# Reading a nanobody interface with ClpS, swap by swap

The target is the bacterial ATP-dependent Clp protease adaptor ClpS: MLEPLYHLVLLDDDQHTYAYVIEMLGKIFGYGREKSFALARIVDTAGRVVVETADHERVTLDQGKIHGYGPDPRIPTSKGSMSAVVEAADGS

The starting binder is a nanobody: QLQLVESGGGLVQAGGSLRLSCTASGSTGDMGWFRQGPGKEREFVAYILGSDGFTYYADSVKGRFTISRDNAKNTLYLQMNSLKSEDTAVYYCAANLILPFKRGVWGKGTRVTVSS

Structure prediction before any mutation:
Amino acid sequence: MLEPLYHLVLLDDDQHTYAYVIEMLGKIFGYGREKSFALARIVDTAGRVVVETADHERVTLDQGKIHGYGPDPRIPTSKGSMSAVVEAADGS
Amino acid sequence: QLQLVESGGGLVQAGGSLRLSCTASGSTGDMGWFRQGPGKEREFVAYILGSDGFTYYADSVKGRFTISRDNAKNTLYLQMNSLKSEDTAVYYCAANLILPFKRGVWGKGTRVTVSS
């Protein structure tokens, strides 16, 4: 039985810096800075970016890590974490 | 209010070099360069992290452009070598980019024209 795959999709907002996104993706996913910067550019320009494609358990766990990462200390008005959503991947 | 002032633009022959400067009126976090060519959208050129100085480049400029900063002078630099006609643009300095990037601090730009 093939396991269905899901996308974890990071959503744009105005409460977080590029530095925050780079740091967060590095800590949660172990991504290098070049990949993390590229993902930050995409979420900025397109409003959303797929940060992970995996089984439902993995993306749900990592969604929780994103939602728990906290506010951006570089922005005094930042009140909480960025948002991410889980979507079925193509062909699933 | 943080202000950014670019300088160093001008007319240069293809294959030549220019060095752009951007002086900030106070301390900054991250800084970077963007550019807007004739009839084009503003595009990313290079970025440098305030925390540890890690650098990023657009694929179109890798190996030709070098971003650097002098924190003591609050000045960002862009060394542009092997210039091509497609590098012709207004170059903008930016600091402390927020999603979306337009909400960061921006300079007024400096014009670079590369003649063929």
């Amino acid at each position: 039985m093939l396991e269905p795959l899901y996308h974890l999709v990071l959503l744009d907002d105005d409460q977080h810096t590029y530095a925050y996104v780079i740091e967060m993706l590095g800590k949660i996913f172990g991504y290098g800075r070049e990949k993390s910067f590229a993902l930050a550019r995409i979420v900025d320009t397109a409003g959303r970016v797929v940060v992970e494609t995996a089984d439902h358990e993995r993306v749900t766990l990592d969604q929780g890590k994103i939602h728990g990462y906290g506010p951006d200390p570089r922005i005094p008005t930042s009140k909480g974490s960025m948002s991410a959503v889980v979507e079925a991947a193509d062909g699933s | 209010q943080l202000q950014l002032v670019e300088s160093g633009g001008g007319l240069v022959q293809a294959g030549g070099s220019l060095r752009l400067s951007c002086t900030a009126s106070g301390s900054t976090g991250d800084m970077g360069w963007f550019r807007q060519g004739p009839g084009k959208e503003r595009e990313f050129v290079a970025y440098i992290l305030g925390s540890d100085g890690f650098t990023y480049y657009a694929d179109s400029v890798k190996g030709r452009f070098t971003i650097s900063r002098d924190n003591a002078k609050n000045t960002l630099y862009l060394q542009m070598n092997s210039l091509k006609s497609e590098d012709t643009a207004v170059y903008y300095c930016a600091a402390n980019l927020i999603l979306p990037f337009k909400r960061g601090v921006w300079g007024k730009g400096t014009r670079v024209t590369v003649s063929s």

Residues are numbered sequentially along each chain, not by an antibody scheme. The site on ClpS includes helical residues such as Tyr18, Ile22, Arg33, Phe37, Arg41 and Asp44, along with loops carrying Asp12 to Asp14, His16, Arg74 and Ile75. The nanobody meets the region around target Arg33 and Phe37 with residues between positions 44 and 56, while its 97–103 stretch lies by target Asp14, Tyr18 and Asp44.

All structures and outcomes here come from computation, not experiment. Each round makes one swap in the template, meaning the best design so far.

## Round 1: Arg103→Gly

Problem: What happens when binder Arg103 becomes glycine?

Solution: The design ranks about level, and the template stays. Arginine lies against target Asp14, forming a salt bridge and a hydrogen bond to its backbone. Glycine keeps none of this, so these contacts seem to bring little net benefit in this template.

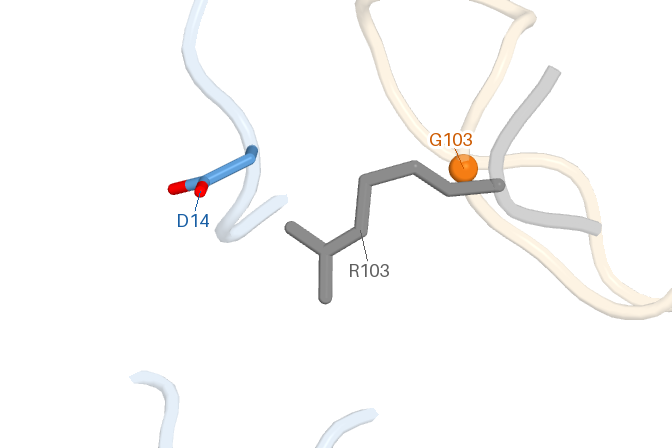
Arg103→Gly beside target Asp14, with the old side chain in gray, the new in orange and target residues in blue. The close-ups each come from a single predicted structure, whose polar contacts are dashed; a bond that most other predictions lack is treated as absent in the text.

## Round 2: Ile98→Phe

Problem: How does an aromatic ring fare in place of binder Ile98?

Solution: The ranking hardly moves, so isoleucine remains. Both side chains touch target Ile75, and phenylalanine exchanges target Asp14 for Thr17. Binder Tyr47 also picks up target Tyr18. It looks like an even trade.

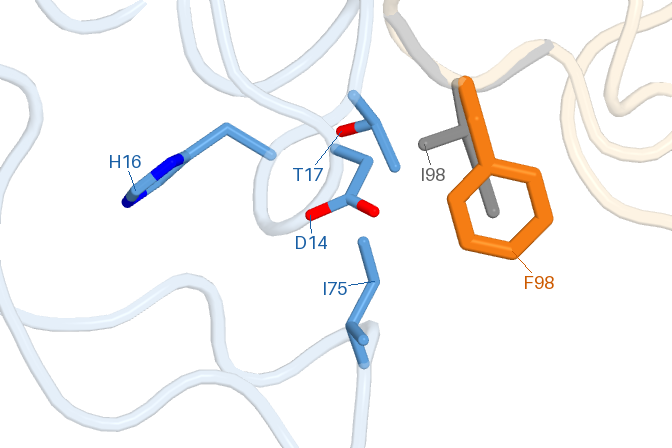
Ile98→Phe with target Asp14, His16, Thr17 and Ile75.

## Round 3: Phe54→Val

Problem: What follows from shrinking binder Phe54 to valine?

Solution: The variant ranks far lower and is dropped. Phenylalanine rests against target Arg33 and Glu34, whose charged side chains also offer nonpolar stems. Valine may be too short to cover them, but its structure is too uncertain to interpret.

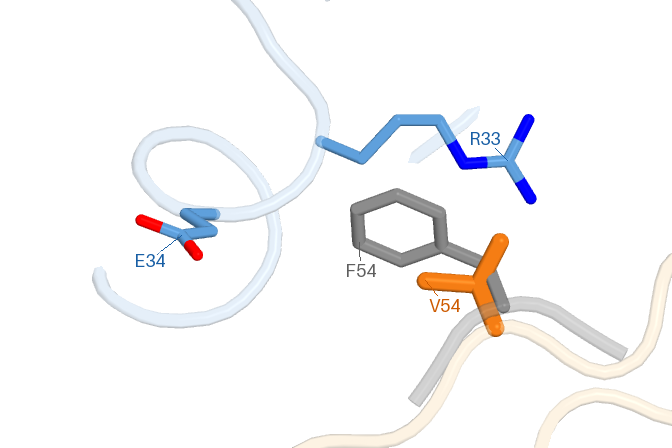
Phe54→Val with target Arg33 and Glu34.

## Round 4: Phe101→His

Problem: Where does the design land with histidine replacing binder Phe101?

Solution: It ranks higher and becomes the template. Histidine gives up packing against target Tyr18 and Asp44 but keeps the backbone hydrogen bond to Asp44. Binder Lys102 gains a backbone hydrogen bond and a salt bridge to that aspartate, while binder Arg103 loses its salt bridge to target Asp14. A smaller, polar ring may help the loop settle beside the acidic residue.

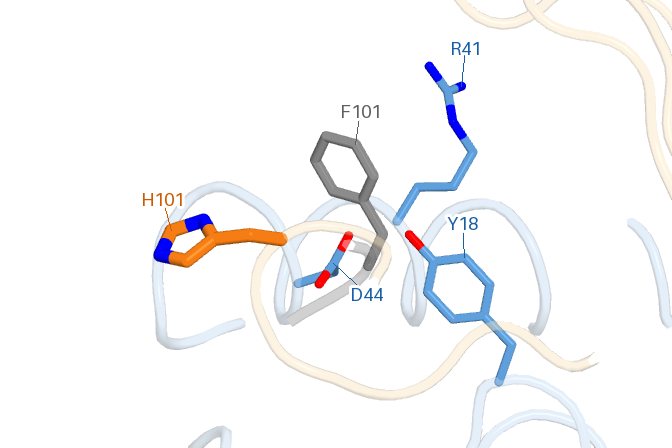
Phe101→His with target Tyr18, Arg41 and Asp44.

## Round 5: Arg103→Ser

Problem: With His101 in place, what does serine do at binder position 103?

Solution: This swap ranks lower, so arginine stays. The hydrogen bond to the backbone of target Asp14 goes, as does binder Lys102's salt bridge to target Asp44, although binder Ile98 now touches Asp14. Since glycine is tolerated in round 1, arginine's value may depend on the surrounding loop.

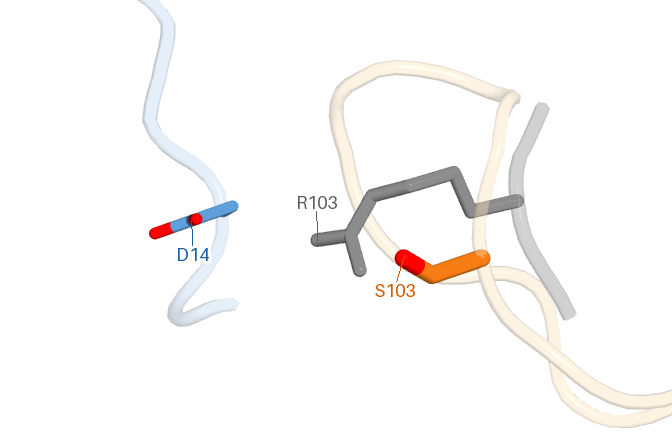
Arg103→Ser beside target Asp14.

## Round 6: Lys102→Ser

Problem: How does a short, neutral serine compare with binder Lys102?

Solution: Serine ranks higher and is carried forward. It keeps the backbone hydrogen bond to target Asp44 and replaces the salt bridge with hydrogen bonds to target Arg41 and Asp44. Binder Phe44 loses contact with Arg41. A hydroxyl can both donate and accept, which probably suits this oppositely charged pair better than lysine's positive charge.

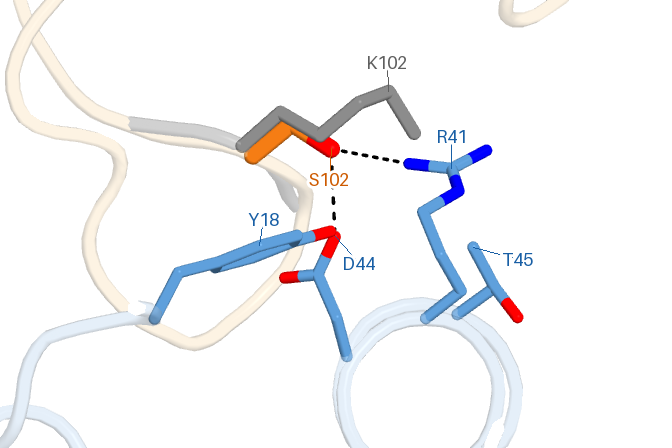
Lys102→Ser with target Tyr18, Arg41, Asp44 and Thr45.

## Round 7: Asp30→Asn

Problem: What comes of turning binder Asp30 into its neutral amide?

Solution: The design ranks far lower, and aspartate is retained. Either residue only grazes target Ala19, so the contacts do not explain the drop.

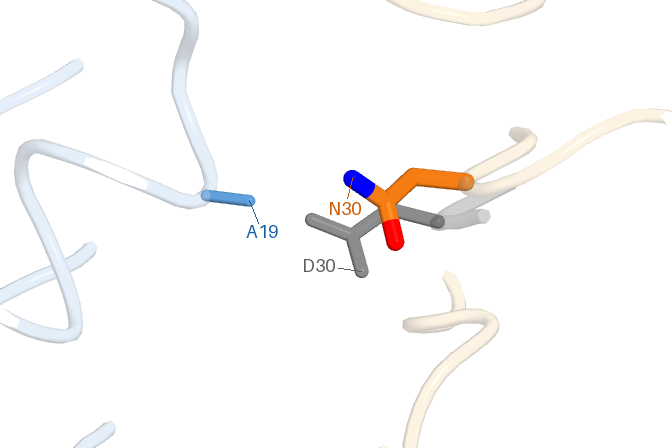
Asp30→Asn beside target Ala19.

## Round 8: Asp52→Asn

Problem: How does the same substitution play out at binder Asp52?

Solution: It ranks far below the template and is set aside. Aspartate forms a salt bridge with target Arg33, whereas asparagine finds no lasting partner. Binder Tyr56 also loses target Glu34. With size nearly unchanged, the missing charge is the likely cause.

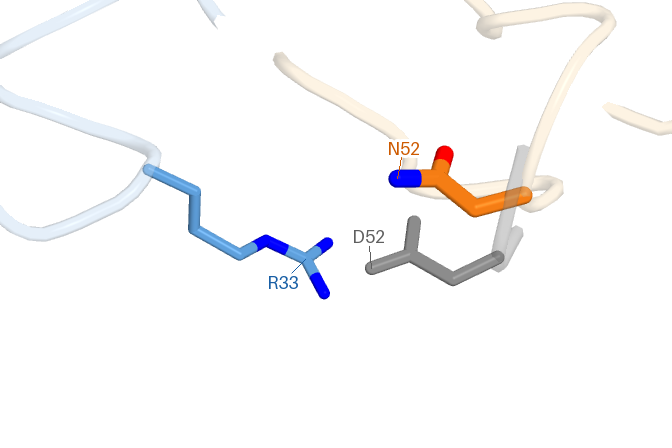
Asp52→Asn beside target Arg33.

## Round 9: Tyr47→Ser

Problem: What if binder Tyr47 becomes serine, another hydroxyl-bearing residue?

Solution: The result ranks far lower, leaving tyrosine in place. Tyrosine packs against target Phe37, which serine scarcely reaches. This aromatic patch on the helix appears to need a broad nonpolar partner.

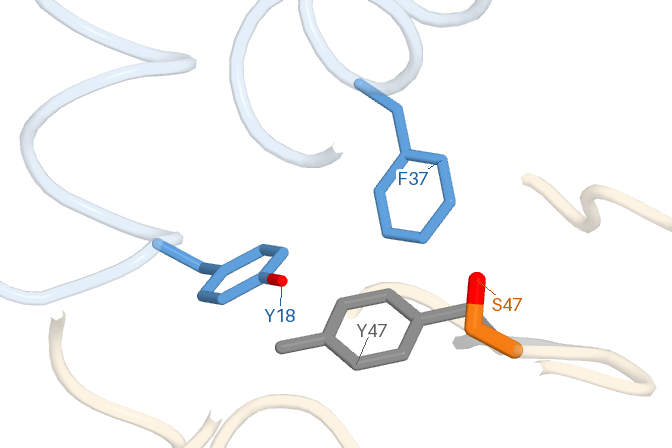
Tyr47→Ser with target Tyr18 and Phe37.

## Round 10: Arg103→His

Problem: How does histidine fare in place of binder Arg103?

Solution: Histidine ranks lower and is not kept. Arginine touches target Asp14 and hydrogen-bonds to its backbone, while histidine makes no consistent contact. As in round 5, binder Ile98 comes against Asp14, apparently without making up the loss.

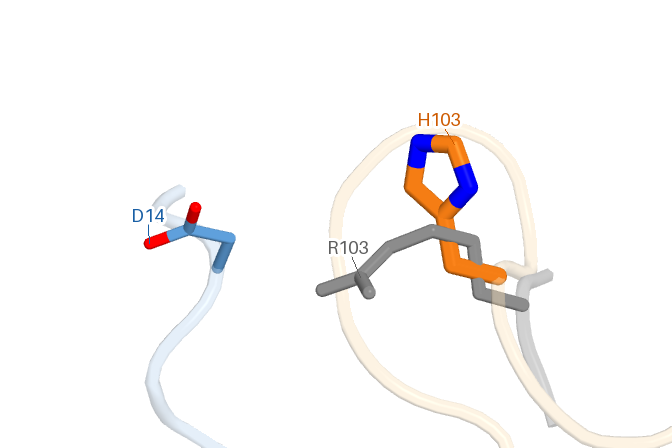
Arg103→His beside target Asp14.

## Round 11: His101→Arg

Problem: What is the effect of arginine at binder position 101?

Solution: The two designs rank about alike, and His101 stays. Both residues hydrogen-bond through their backbone to target Asp44, including to its backbone. That may be why such different side chains can stand in for each other.

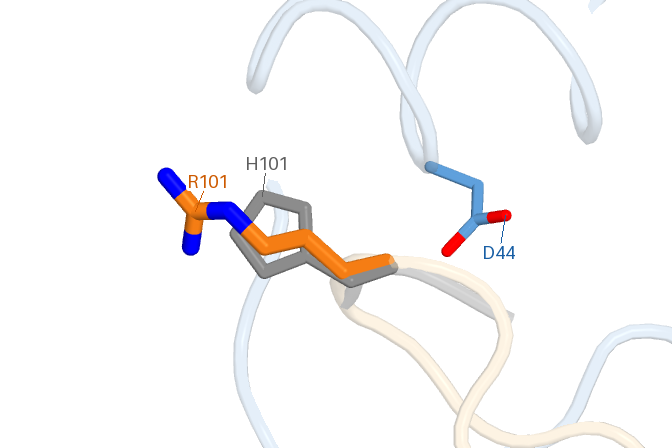
His101→Arg beside target Asp44.

## Round 12: Gly29→Asn

Problem: What happens when binder Gly29 acquires an asparagine side chain?

Solution: The design ranks far higher and takes over as the template. Glycine has no stable contact, whereas asparagine lies against target Arg74. Elsewhere, binder Phe44, Tyr47 and Leu49 gain packing with target Arg41, Ile22 and Ala19, respectively. The benefit may therefore reflect a closer fit across the whole face as well as the new loop contact.

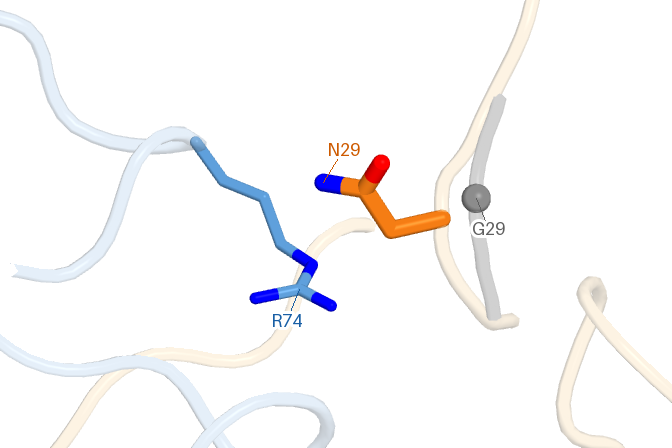
Gly29→Asn beside target Arg74.

## Round 13: His101→Tyr

Problem: Where does tyrosine place when it replaces binder His101?

Solution: It ranks far lower, so histidine remains. Tyrosine keeps a backbone hydrogen bond to target Asp44 but loses the backbone-to-backbone link. Binder Asn29, Tyr47 and Leu49 also part from target Arg74, Ile22 and Ala19. Together with round 4, this suggests that a six-membered ring fits less well here than histidine or flexible arginine.

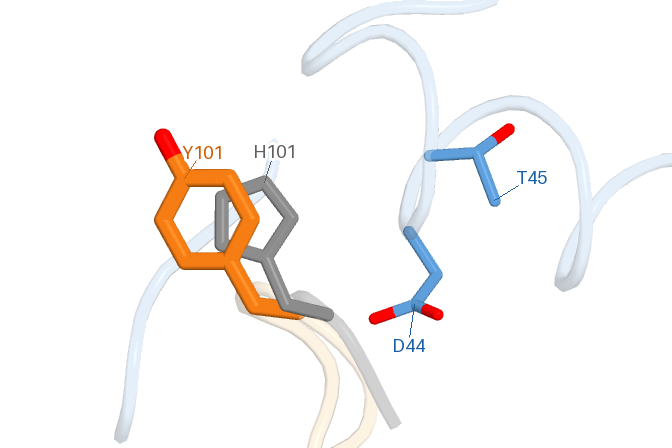
His101→Tyr with target Asp44 and Thr45.

## Round 14: Pro100→Arg

Problem: What does arginine do in place of binder Pro100?

Solution: The variant ranks far lower and is discarded. Proline simply rests on target Asp14. Arginine touches target Asp13 and Asp14 and makes backbone hydrogen bonds to Asp12, Asp13 and Asp44. Binder Arg103 even regains its salt bridge, and binder Ile98 and Leu99 add packing. These gains do not explain the outcome; perhaps proline's rigidity holds the loop in shape.

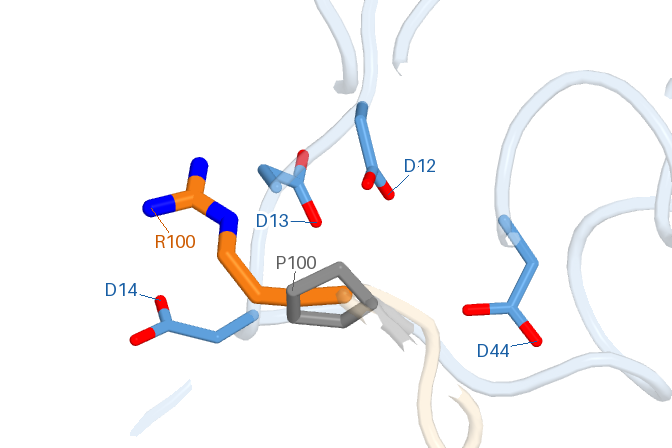
Pro100→Arg with target Asp12, Asp13, Asp14 and Asp44.

## Round 15: Asp52→Asn

Problem: With Asn29 in the template, how does asparagine fare at binder position 52?

Solution: Once again it ranks far lower, and Asp52 is kept. The salt bridge to target Arg33 disappears and packing shifts: binder Leu49 and Tyr56 gain contacts, while Asn29, Tyr47 and Phe54 lose some. The same outcome in two templates strengthens the case for a negative charge here.

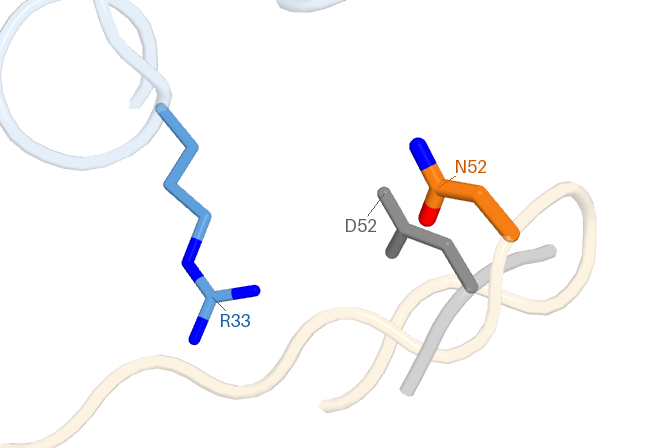
Asp52→Asn next to target Arg33.

## Round 16: Leu97→Val

Problem: What follows from shortening binder Leu97 to valine?

Solution: Valine ranks far lower, so leucine stays. Both touch target Tyr18, but only leucine makes the backbone-to-backbone hydrogen bond with it. Binder Asn29, Tyr47 and Leu49 lose contacts too, though Tyr56 and Pro100 gain some. Valine branches close to the main chain, which may disturb the backbone pairing.

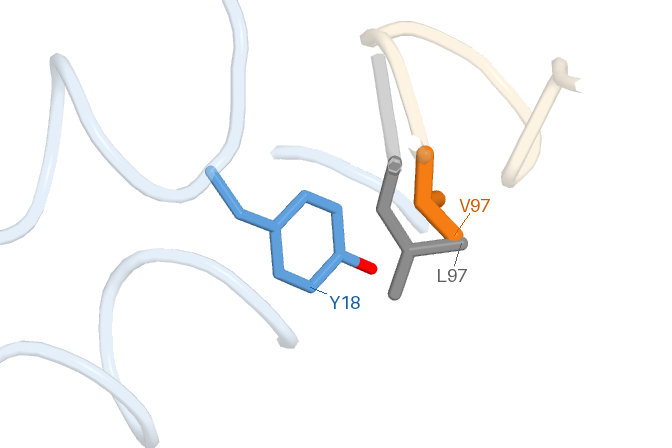
Leu97→Val beside target Tyr18.

## Round 17: Phe54→Asp

Problem: How does a negatively charged aspartate compare with binder Phe54?

Solution: This design ranks far lower and is not adopted. The ring spans target Arg33, Glu34 and Phe37, whereas aspartate only brushes Arg33, and other packing rearranges. As with valine, lost coverage is a plausible cause, and target Glu34 may also repel the new charge.

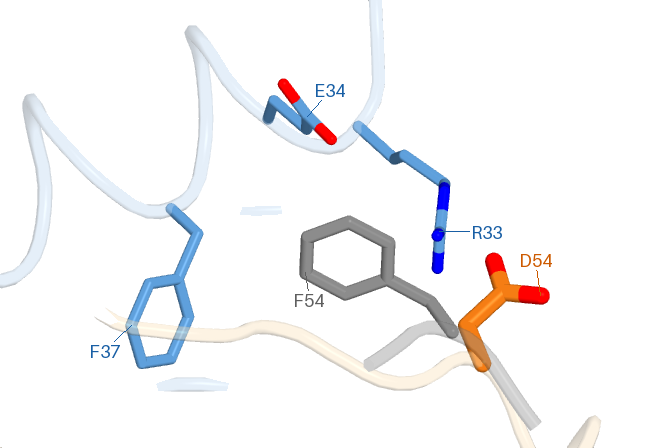
Phe54→Asp with target Arg33, Glu34 and Phe37.

## Round 18: Tyr47→Phe

Problem: What if binder Tyr47 keeps its ring but sheds its hydroxyl?

Solution: The swap ranks lower, and the template is unchanged. Both rings pack against target Ile22 and Phe37, so the contacts leave the preference for tyrosine unexplained.

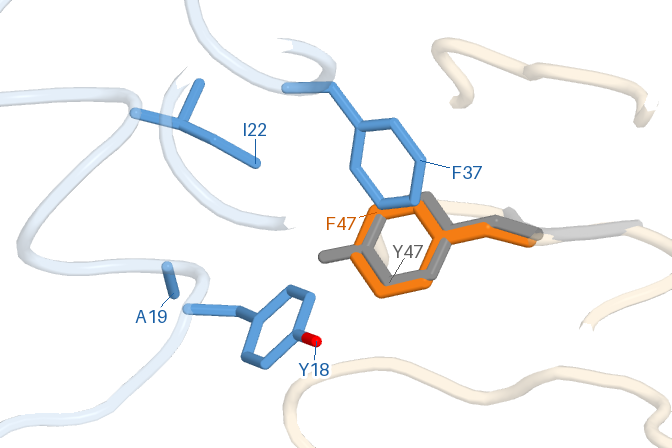
Tyr47→Phe with target Tyr18, Ala19, Ile22 and Phe37.

## Round 19: Ser102→Ile

Problem: What does a nonpolar isoleucine do in place of binder Ser102?

Solution: Isoleucine ranks lower, so serine remains. The backbone hydrogen bond to target Asp44 survives, but the side-chain bonds to target Arg41 and Asp44 vanish, and binder Phe44 leaves Arg41. This fits the idea that the hydroxyl is what suits serine to the spot.

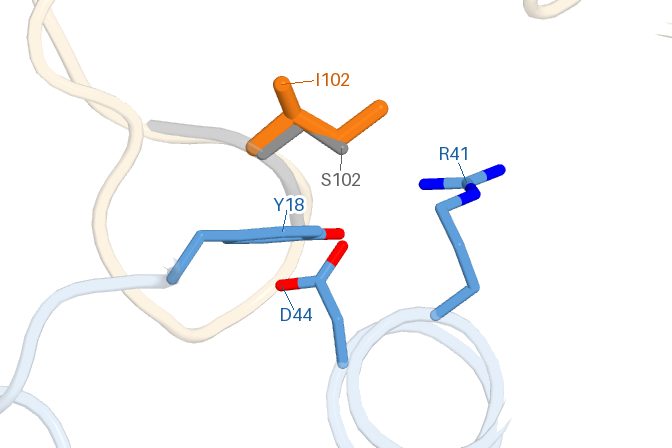
Ser102→Ile with target Tyr18, Arg41 and Asp44.

## The resulting design: Gly29→Asn + Phe101→His + Lys102→Ser

The best design of the series is: QLQLVESGGGLVQAGGSLRLSCTASGSTNDMGWFRQGPGKEREFVAYILGSDGFTYYADSVKGRFTISRDNAKNTLYLQMNSLKSEDTAVYYCAANLILPHSRGVWGKGTRVTVSS

It ranks far higher than the start, and its interface is predicted with confidence.

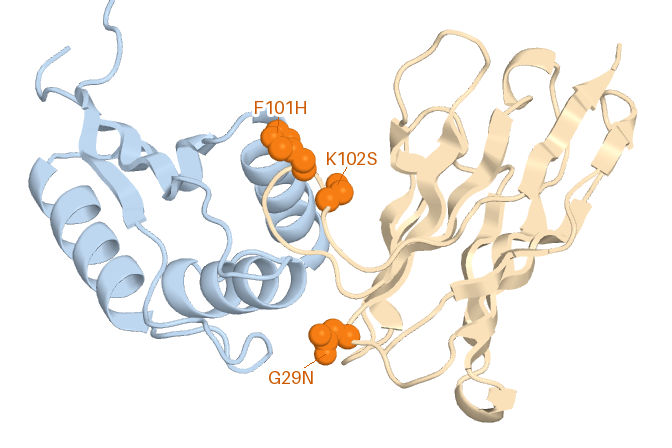
The whole complex, with ClpS in pale blue, the nanobody in pale orange and the side chains of Gly29→Asn + Phe101→His + Lys102→Ser as orange spheres.

## What ClpS wants from a binder

Against the helical face at target Ile22, Arg33, Glu34 and Phe37, the predictions favor aromatic cover and a well-placed charge: tyrosine at binder position 47, phenylalanine at 54, and aspartate at 52 to pair with target Arg33. Binder Phe44, Leu49 and Tyr56 add modelled packing but are not varied. Toward target Arg74, asparagine is strongly favored over glycine at binder position 29. Aspartate is preferred at neighboring position 30, for reasons the contacts do not show.

Along the binder's 97–103 loop, the predictions favor preserving backbone pairing: Leu97 with target Tyr18, the unvaried Leu99 with target His16, and position 101 with target Asp44. They favor proline at 100, histidine or arginine at 101, and serine at 102 to bridge target Arg41 and Asp44. With binder His101 present, arginine is preferred at 103, reaching the backbone of target Asp14. Binder position 98 accepts either isoleucine or phenylalanine in the starting design.

For predicted binding, the things to avoid in the binder are small side chains at 47 and 54, neutral amides at 30 and 52, valine at 97, arginine at 100, six-membered rings at 101, and loss of the hydroxyl at 47 or 102.